Mutations in a nanobody modelled against trafficking protein particle complex subunit 2-like

The starting design was a 117-residue nanobody directed at trafficking protein particle complex subunit 2-like from Sternorrhyncha. All structures and outcomes here were computed, and none was checked by experiment. Residues are numbered sequentially along each chain, not by an antibody scheme.

Target sequence: MANRYYFVMVGREDNPLYQRGFSCKEANDNENKYYYEFIAHASLDLLDEQVWQTDHMYLKTIDKFNDMMVSAFVTPTGVKFLMVHDSKNEEGIKKFFTSVYELFIKYSLNPFYKINTPINSTYFDSKVNFLGRKFLTGN

Starting nanobody: QVQLVESGGGLVQSGDSLRLSCTASGRTSELDETGWYRQAPGKRRELVADIYSGGDTRYADSVKGRFTISRDNTKDTVYLQMNSLKPEDTAVYYCNAADFESDKLYWGKGTQVTVSS

Structure prediction before any mutation:
């Protein structure tokens, strides 16, 4: 049975920048999308508390809700990454976050991208999908 | 155990230039991202400029064309050349570095830059 992963990027004011599910079946389930977004949003206060306890970008699991966990990654600009998931694959999630952060840095070099705004790029989305297959779901 | 030490801050007049330096000391590792952030009183810390290990650079809109970030790997030092300074540039400037392999963030203690009119 494939694990569920729902990835969210949030800006400095907890504004949404990007979201995507991984798993063909679960990516198409709109009811589960709202559930995962609720879980991710609810965890942001806990994220703010835990940032002060470490000098690491990857915070591991910061929140649990029912059978779902929330893993987090923070950046120096205040952009935050969240993964709502039911996996034990913390190492894969860490590699995914780090690789997406590298991708986001390169995307931010684009003079047409305004910092702290939604990412509306099919190129970015296709690269994130590739990284999700590589580190989260496998091929 | 990496320490970042900033230098070069001070009090200058509008239109002047300053150069900030950030030197990494302690256990050496390849840093993937090094940058300058600033925080004015009552404001949130914001990116000024950073440089990625491959040499690509990024700047805040408010400093484009006036500030230049550069790196000297032989000295483990990142520079911020600040030209045409404005009173709005007054802030504590912090050096930050990230090591993706260890997933560690390092912050310096900051250096004050004050630009009088």

The nanobody sat on the target through both its loops and its framework. CDR3 ran along the target's Asp55 to Met57 loop, with backbone hydrogen bonds from binder Asp103 and Leu105. Framework residues Tyr37, Leu47 and Trp107 gathered around target Pro76 and Thr77, while CDR1 and CDR2 met the helix bearing target Tyr101, Ile105 and Leu109. Each round was built on the current lead, initially this design, and compared with it.

1. Round 1 changed aspartate 32 to asparagine and glutamate 33 to tryptophan in CDR1. Asp32 had lain near the like charge of target Glu102, and Glu33 had hydrogen-bonded to target Tyr101. The pair was predicted to be advantageous and became the current lead. Asn32 made no consistent contact, while Trp33 rested against target Pro76 and Thr77, and binder Tyr37 gained a hydrogen bond to the Pro76 backbone. Relief of repulsion and new nonpolar contact could both have helped.

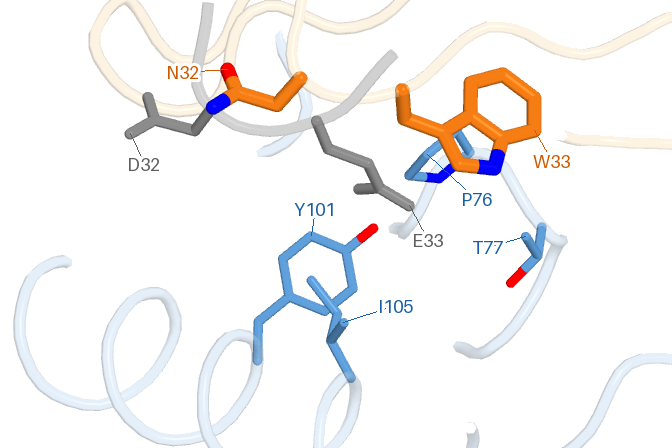
Aspartate 32 to asparagine and glutamate 33 to tryptophan near target Pro76, Thr77 and Tyr101, with old side chains gray, new ones orange and target residues blue. Throughout, dashed lines are the polar contacts of just the one model drawn; the text goes by what most predictions agree on, which may be fewer bonds.

2. Serine 102 to aspartate was combined with leucine 105 to isoleucine in CDR3. Ser102 had grazed target His56; Leu105 had bonded to the backbone of target Asp55 and lain against Met57 and Pro76. The combination was predicted to be damaging and was dropped. Both positions kept their contacts, but binder Asp103 lost its backbone bond to target Met57 and its salt bridge with Lys94. The loop may have been disturbed, though by which mutation was unclear.

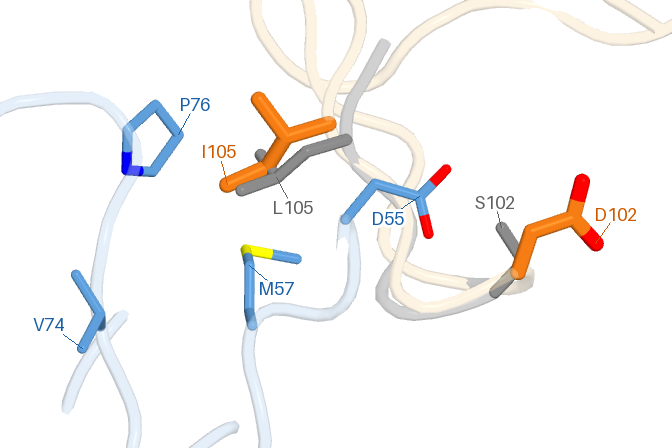
Serine 102 to aspartate and leucine 105 to isoleucine, with target Asp55, Met57 and Pro76.

3. Next came aspartate 103 to glycine. This CDR3 aspartate had hydrogen-bonded to target His56, Met57 and Tyr58 and formed a salt bridge with Lys94. Predicted to be advantageous, the mutation joined the current lead. Gly103 kept only the backbone bond to Met57, while binder Arg45 and Arg58 gained contact with target Trp52 and Ile115, respectively. The aspartate's interactions may not have repaid the cost of stripping water from its charge.

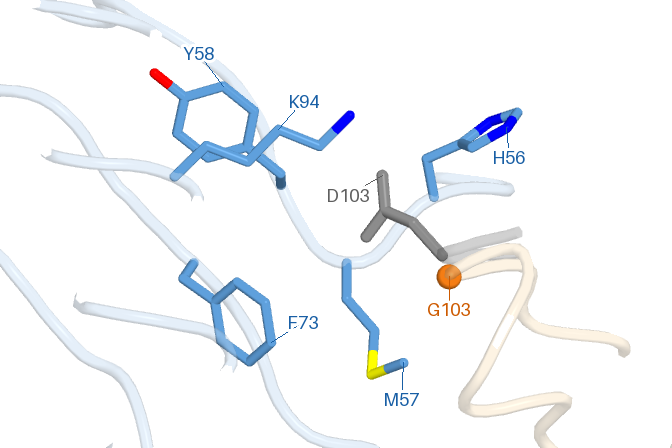
Aspartate 103 to glycine beside target His56, Met57, Tyr58 and Lys94.

4. Round 4 paired phenylalanine 100 to serine with glycine 103 to asparagine. Phe100 had leaned on target Tyr101 and Ile105, and Gly103 had bonded to the Met57 backbone. These mutations were predicted to be tolerated, without gain, so the current lead stood. Ser100 touched only Tyr101. Asn103 kept the backbone bond, contacted target Met57 and Phe73, and hydrogen-bonded to Thr98. A neutral side chain evidently fitted there, although a gain and a loss may have cancelled.

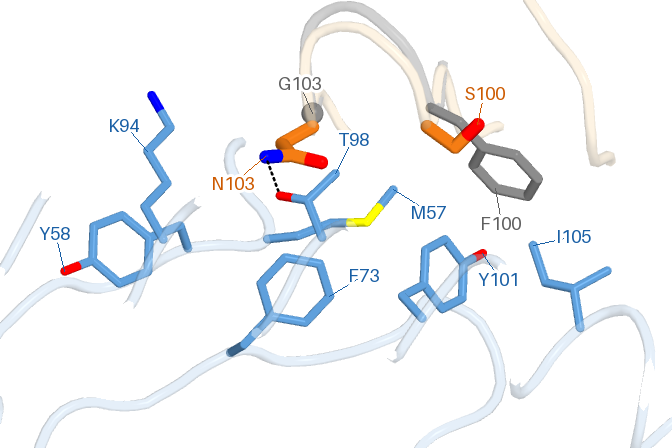
Phenylalanine 100 to serine and glycine 103 to asparagine, with target Met57, Phe73, Thr98, Tyr101 and Ile105.

5. Tryptophan 33 to leucine replaced the CDR1 ring lying on target Pro76 and Thr77. It was predicted to be damaging and was discarded. The nanobody shifted, Leu33 met target Ile105 instead, and binder Tyr37 lost its hydrogen bond to Pro76. Binder Arg44 also came near the like charge of target Arg12. Leucine was probably too small to hold the previous arrangement.

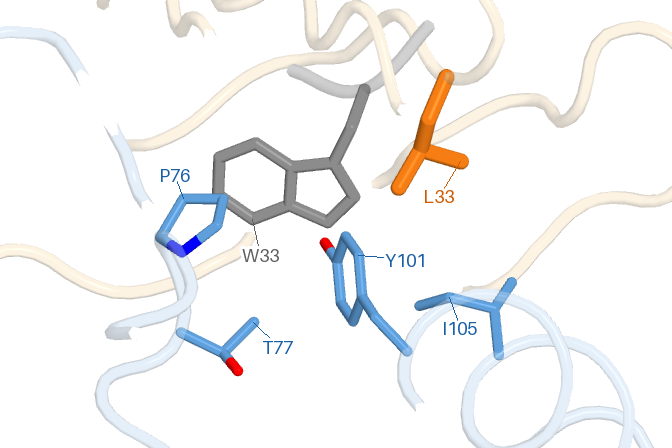
Tryptophan 33 to leucine among target Pro76, Thr77, Tyr101 and Ile105.

6. Round 6 introduced arginine 58 to tyrosine in CDR2 and leucine 105 to lysine. Arg58 had hydrogen-bonded to target Ser108 and touched Leu109 and Ile115; Leu105 had nestled among target Asp55, His56, Met57 and Pro76. The prediction was strongly damaging, and neither mutation was kept. Tyr58 bonded to target Arg12 and still touched Ile115. Lys105 retained the backbone bond to Asp55 but otherwise met only Met57. A charge beside nonpolar Met57 and Pro76 was a plausible cause, though not an isolated one.

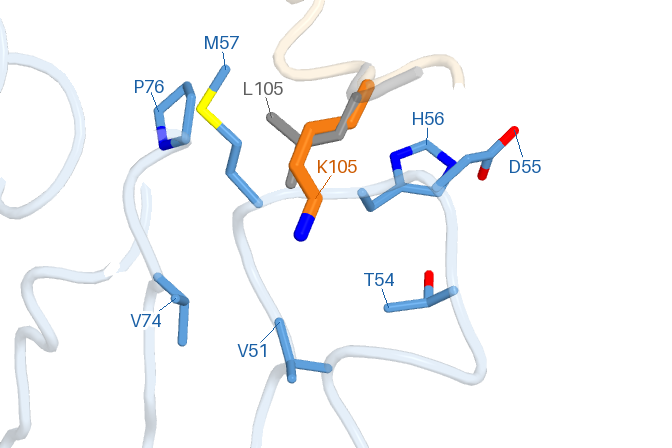
Leucine 105 to lysine near target Asp55, His56, Met57 and Pro76.

7. Asparagine 96 to lysine altered a residue at the base of CDR3 that had only brushed target Pro76. This mutation was predicted to be advantageous and was carried into the current lead. Lys96 lay along Pro76 and hydrogen-bonded to its backbone. Its length probably let the amine reach the carbonyl oxygen while its hydrocarbon stem covered the proline.

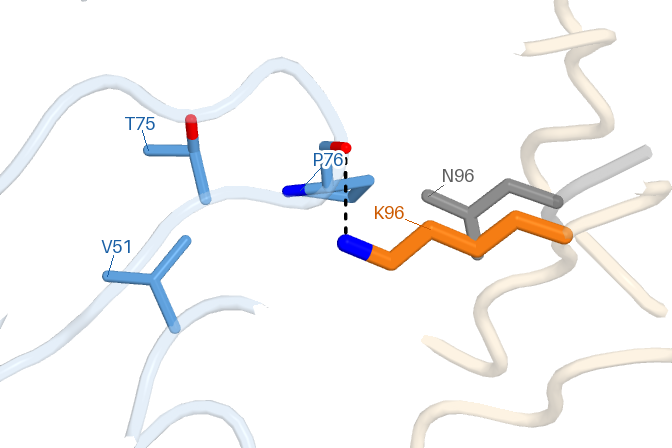
Asparagine 96 to lysine beside target Val51, Thr75 and Pro76.

8. Arginine 58 to valine was tested with leucine 105 to lysine. Arg58 had contacted target Ser108, Leu109 and Ile115, and Leu105 the Asp55 loop and Pro76. Together they were predicted to be severely damaging and were rejected. No reliable binding arrangement emerged, so new contacts could not be assigned. Sharing Lys105 with round 6 added to the suspicion against that residue.

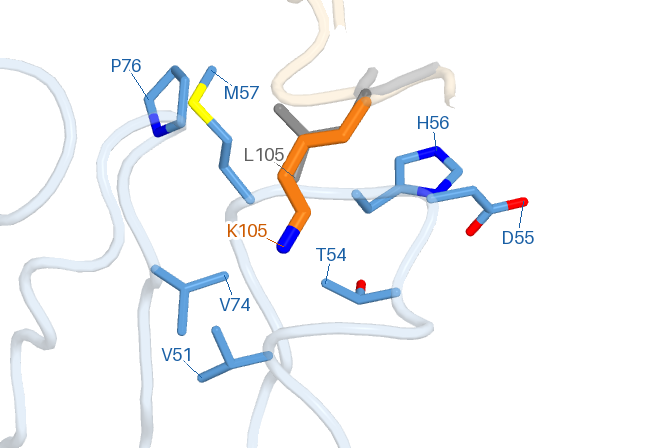
Leucine 105 to lysine, with the variant laid onto the earlier design's pose near target Asp55, Met57 and Pro76.

9. Arginine 58 to serine, made alone, removed the side chain that bonded to the backbone of target Ser108 and reached Leu109 and Ile115. It was predicted to be tolerated, and the current lead was unchanged. Ser58 had no lasting target contact, while binder Phe100 picked up target Met57. The arginine thus appeared dispensable, pointing further toward Lys105 in rounds 6 and 8.

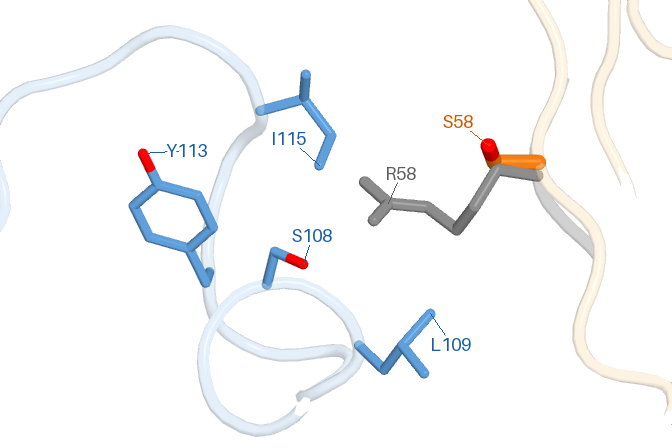
Arginine 58 to serine facing target Ser108, Leu109 and Ile115.

10. Arginine 58 to isoleucine revisited the same contacts with target Ser108, Leu109 and Ile115. The prediction was essentially neutral, and arginine stayed. Ile58 touched Leu109 and Ile115 without the hydrogen bond. Nonpolar contact at this patch seemed acceptable but added little.

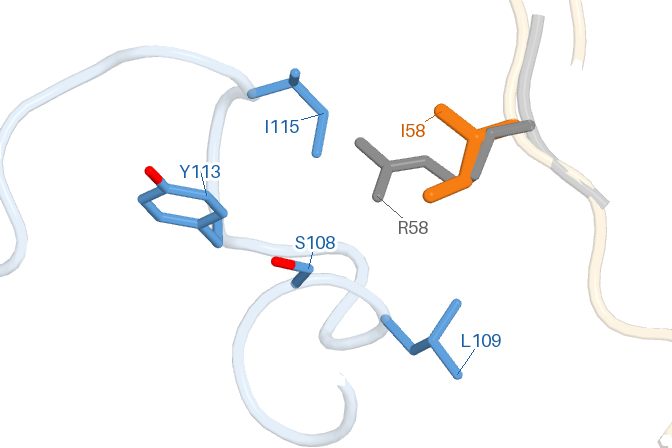
Arginine 58 to isoleucine facing target Ser108, Leu109 and Ile115.

11. Round 11 made tyrosine 52 to tryptophan in CDR2 and phenylalanine 100 to valine in CDR3. Tyr52 had covered target Ile105 and Leu109, and Phe100 target Tyr101 and Ile105. The pair was predicted to be tolerated but did not displace the current lead. The new tryptophan retained Ile105, and Val100 retained Tyr101. As in round 4, position 100 seemed not to require a ring.

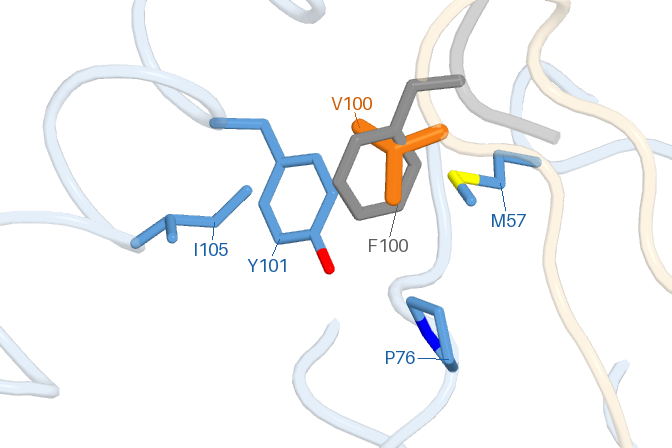
Phenylalanine 100 to valine near target Tyr101 and Ile105.

12. Lysine 96 to valine accompanied glycine 103 to threonine. Lys96 had engaged target Pro76, and Gly103 the backbone of target Met57. A heavily damaging effect was predicted, and the variant was set aside. Val96 no longer held the target, whereas Thr103 kept the backbone bond and touched Met57. Binder Tyr37 and Leu105 lost target Trp52 and His56, respectively. Losing the lysine's reach probably mattered, although threonine may have contributed.

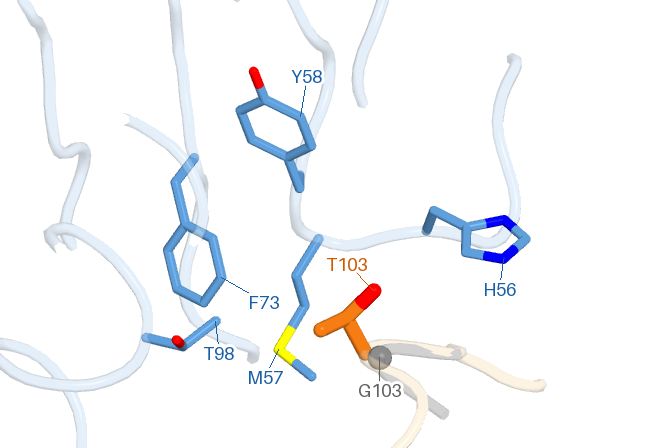
Glycine 103 to threonine beside target His56, Met57 and Phe73.

13. Tyrosine 52 to valine shortened the CDR2 side chain spanning target Ile105 and Leu109. This was predicted to be damaging, so tyrosine remained. Val52 only skimmed Leu109, and binder Arg58 lost its bond to target Ser108. Given the tolerated tryptophan in round 11, this helix face probably needed a large side chain to cover it.

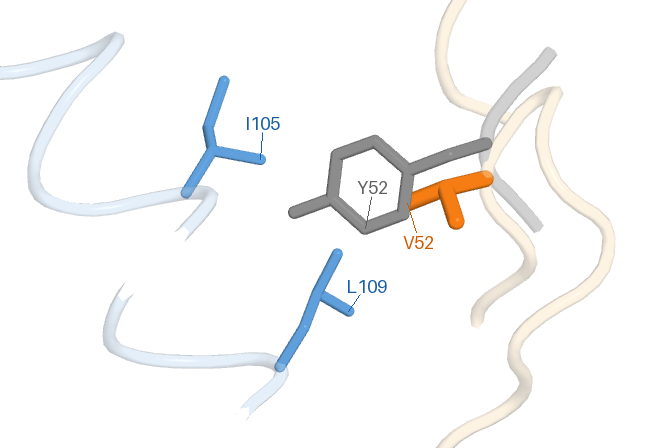
Tyrosine 52 to valine opposite target Ile105 and Leu109.

14. Tryptophan 33 to tyrosine exchanged the aromatic group resting on target Pro76 and Thr77. The exchange was predicted to be strongly damaging and was not adopted. Tyr33 touched the same residues, but binder Leu47 lost target Thr77 and binder Arg58 lost its bond to Ser108. These modest changes did not explain so large an effect; tryptophan's broader ring may simply have fitted better.

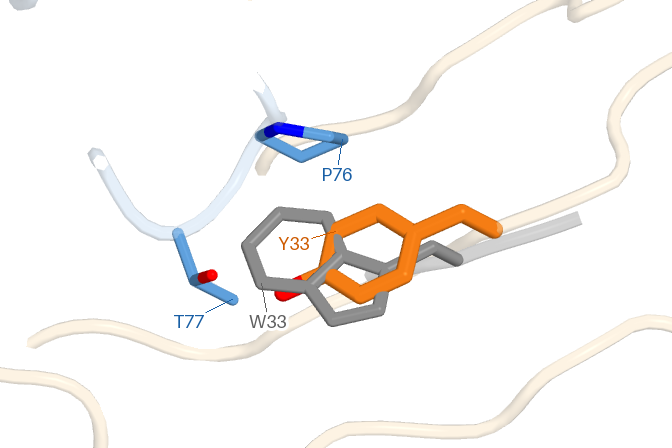
Tryptophan 33 to tyrosine against target Pro76 and Thr77.

15. Lysine 96 to tyrosine replaced the side chain that had lain along target Pro76 and bonded to its backbone. It too was predicted to be severely damaging, and lysine was retained. The complex could not be modelled with confidence. A rigid ring may have crowded a space that flexible lysine could thread.

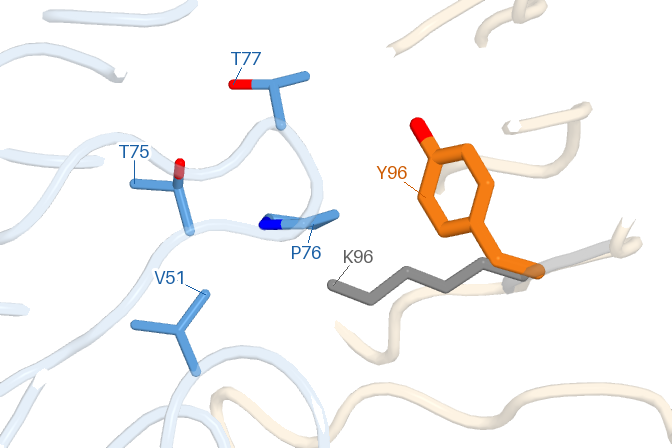
Lysine 96 to tyrosine, with the variant laid onto the earlier design's pose near target Val51, Pro76 and Thr77.

16. Leucine 105 to threonine reduced the CDR3 residue set among target Asp55, His56, Met57 and Pro76. The smaller residue was predicted to be tolerated, leaving the current lead in place. Thr105 preserved the backbone bond to Asp55 and contact with Met57, though binder Tyr37 and Arg45 lost target Trp52. Lys105 had kept the same contacts in round 6, so any penalty from lysine more likely reflected its charge or length than lost packing.

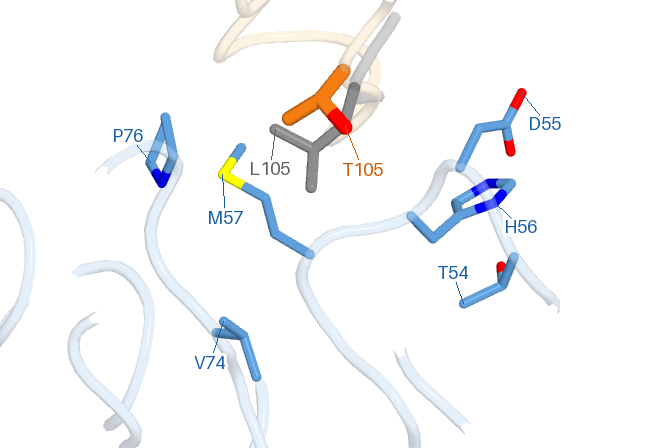
Leucine 105 to threonine near target Asp55, His56, Met57 and Pro76.

17. Aspartate 99 to glutamate lengthened a CDR3 residue in marginal contact with target Met57. No appreciable change was predicted, and aspartate was kept. Glu99 remained just as peripheral, presumably giving the extra length nothing to engage.

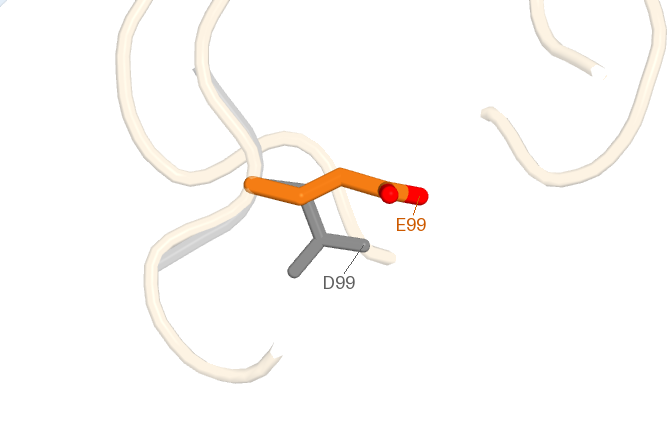
Aspartate 99 to glutamate, with no target residue close enough to be drawn.

18. Tryptophan 33 to leucine was repeated, now with Lys96 present, again removing the ring from target Pro76 and Thr77. Here it was predicted to be strongly damaging and was rejected. Leu33 touched only Pro76, and binder Lys96 lost its hydrogen bond to that residue, although binder Tyr37 gained contact with Pro76 and Thr77. The tryptophan may have helped position this loop for the lysine.

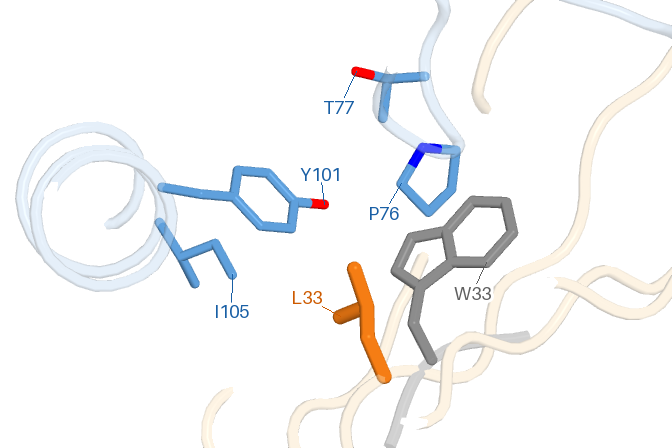
Tryptophan 33 to leucine among target Pro76, Thr77, Tyr101 and Ile105.

The best design was the lead from round 7, carrying Asn32, Trp33, Lys96 and Gly103. Its predicted interface was far better than that of the starting design and was modelled with confidence.

Final nanobody: QVQLVESGGGLVQSGDSLRLSCTASGRTSELNWTGWYRQAPGKRRELVADIYSGGDTRYADSVKGRFTISRDNTKDTVYLQMNSLKPEDTAVYYCKAADFESGKLYWGKGTQVTVSS

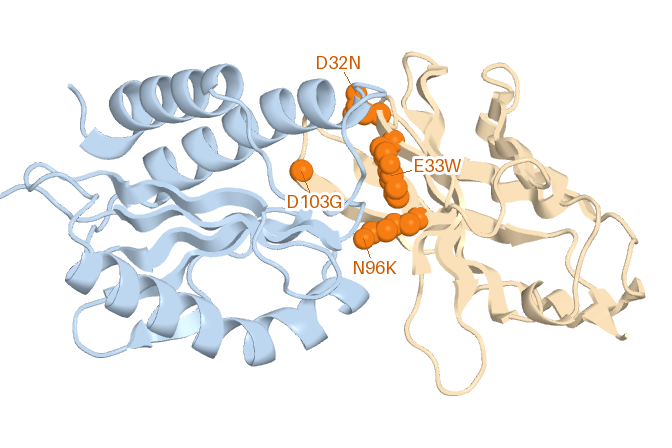
The whole final complex, with the target pale blue, the binder pale orange and side chains that differ from the start as orange spheres.

The predictions favored a binder centred on the target's Pro76 and Thr77 loop. Binder position 33 did best with tryptophan, which neither leucine nor tyrosine could replace. Position 96 did best with lysine, long and flexible enough to reach the Pro76 backbone, which binder Tyr37 also bonded. On the target helix, Ile105 and Leu109 favored a large aromatic residue at binder position 52.

Along the target's Asp55 to Met57 loop, the predictions favored backbone pairing through uncharged residues: glycine, or possibly asparagine, at binder position 103, and leucine or threonine at 105. Binder positions 58, 99 and 100 appeared more forgiving. The choices to avoid were smaller residues at 33, valine at 52, tyrosine at 96 and aspartate at 103, even with its salt bridge. On the evidence of paired mutations only, lysine at 105, valine at 96 and an acid at 32, near target Glu102, were also disfavored.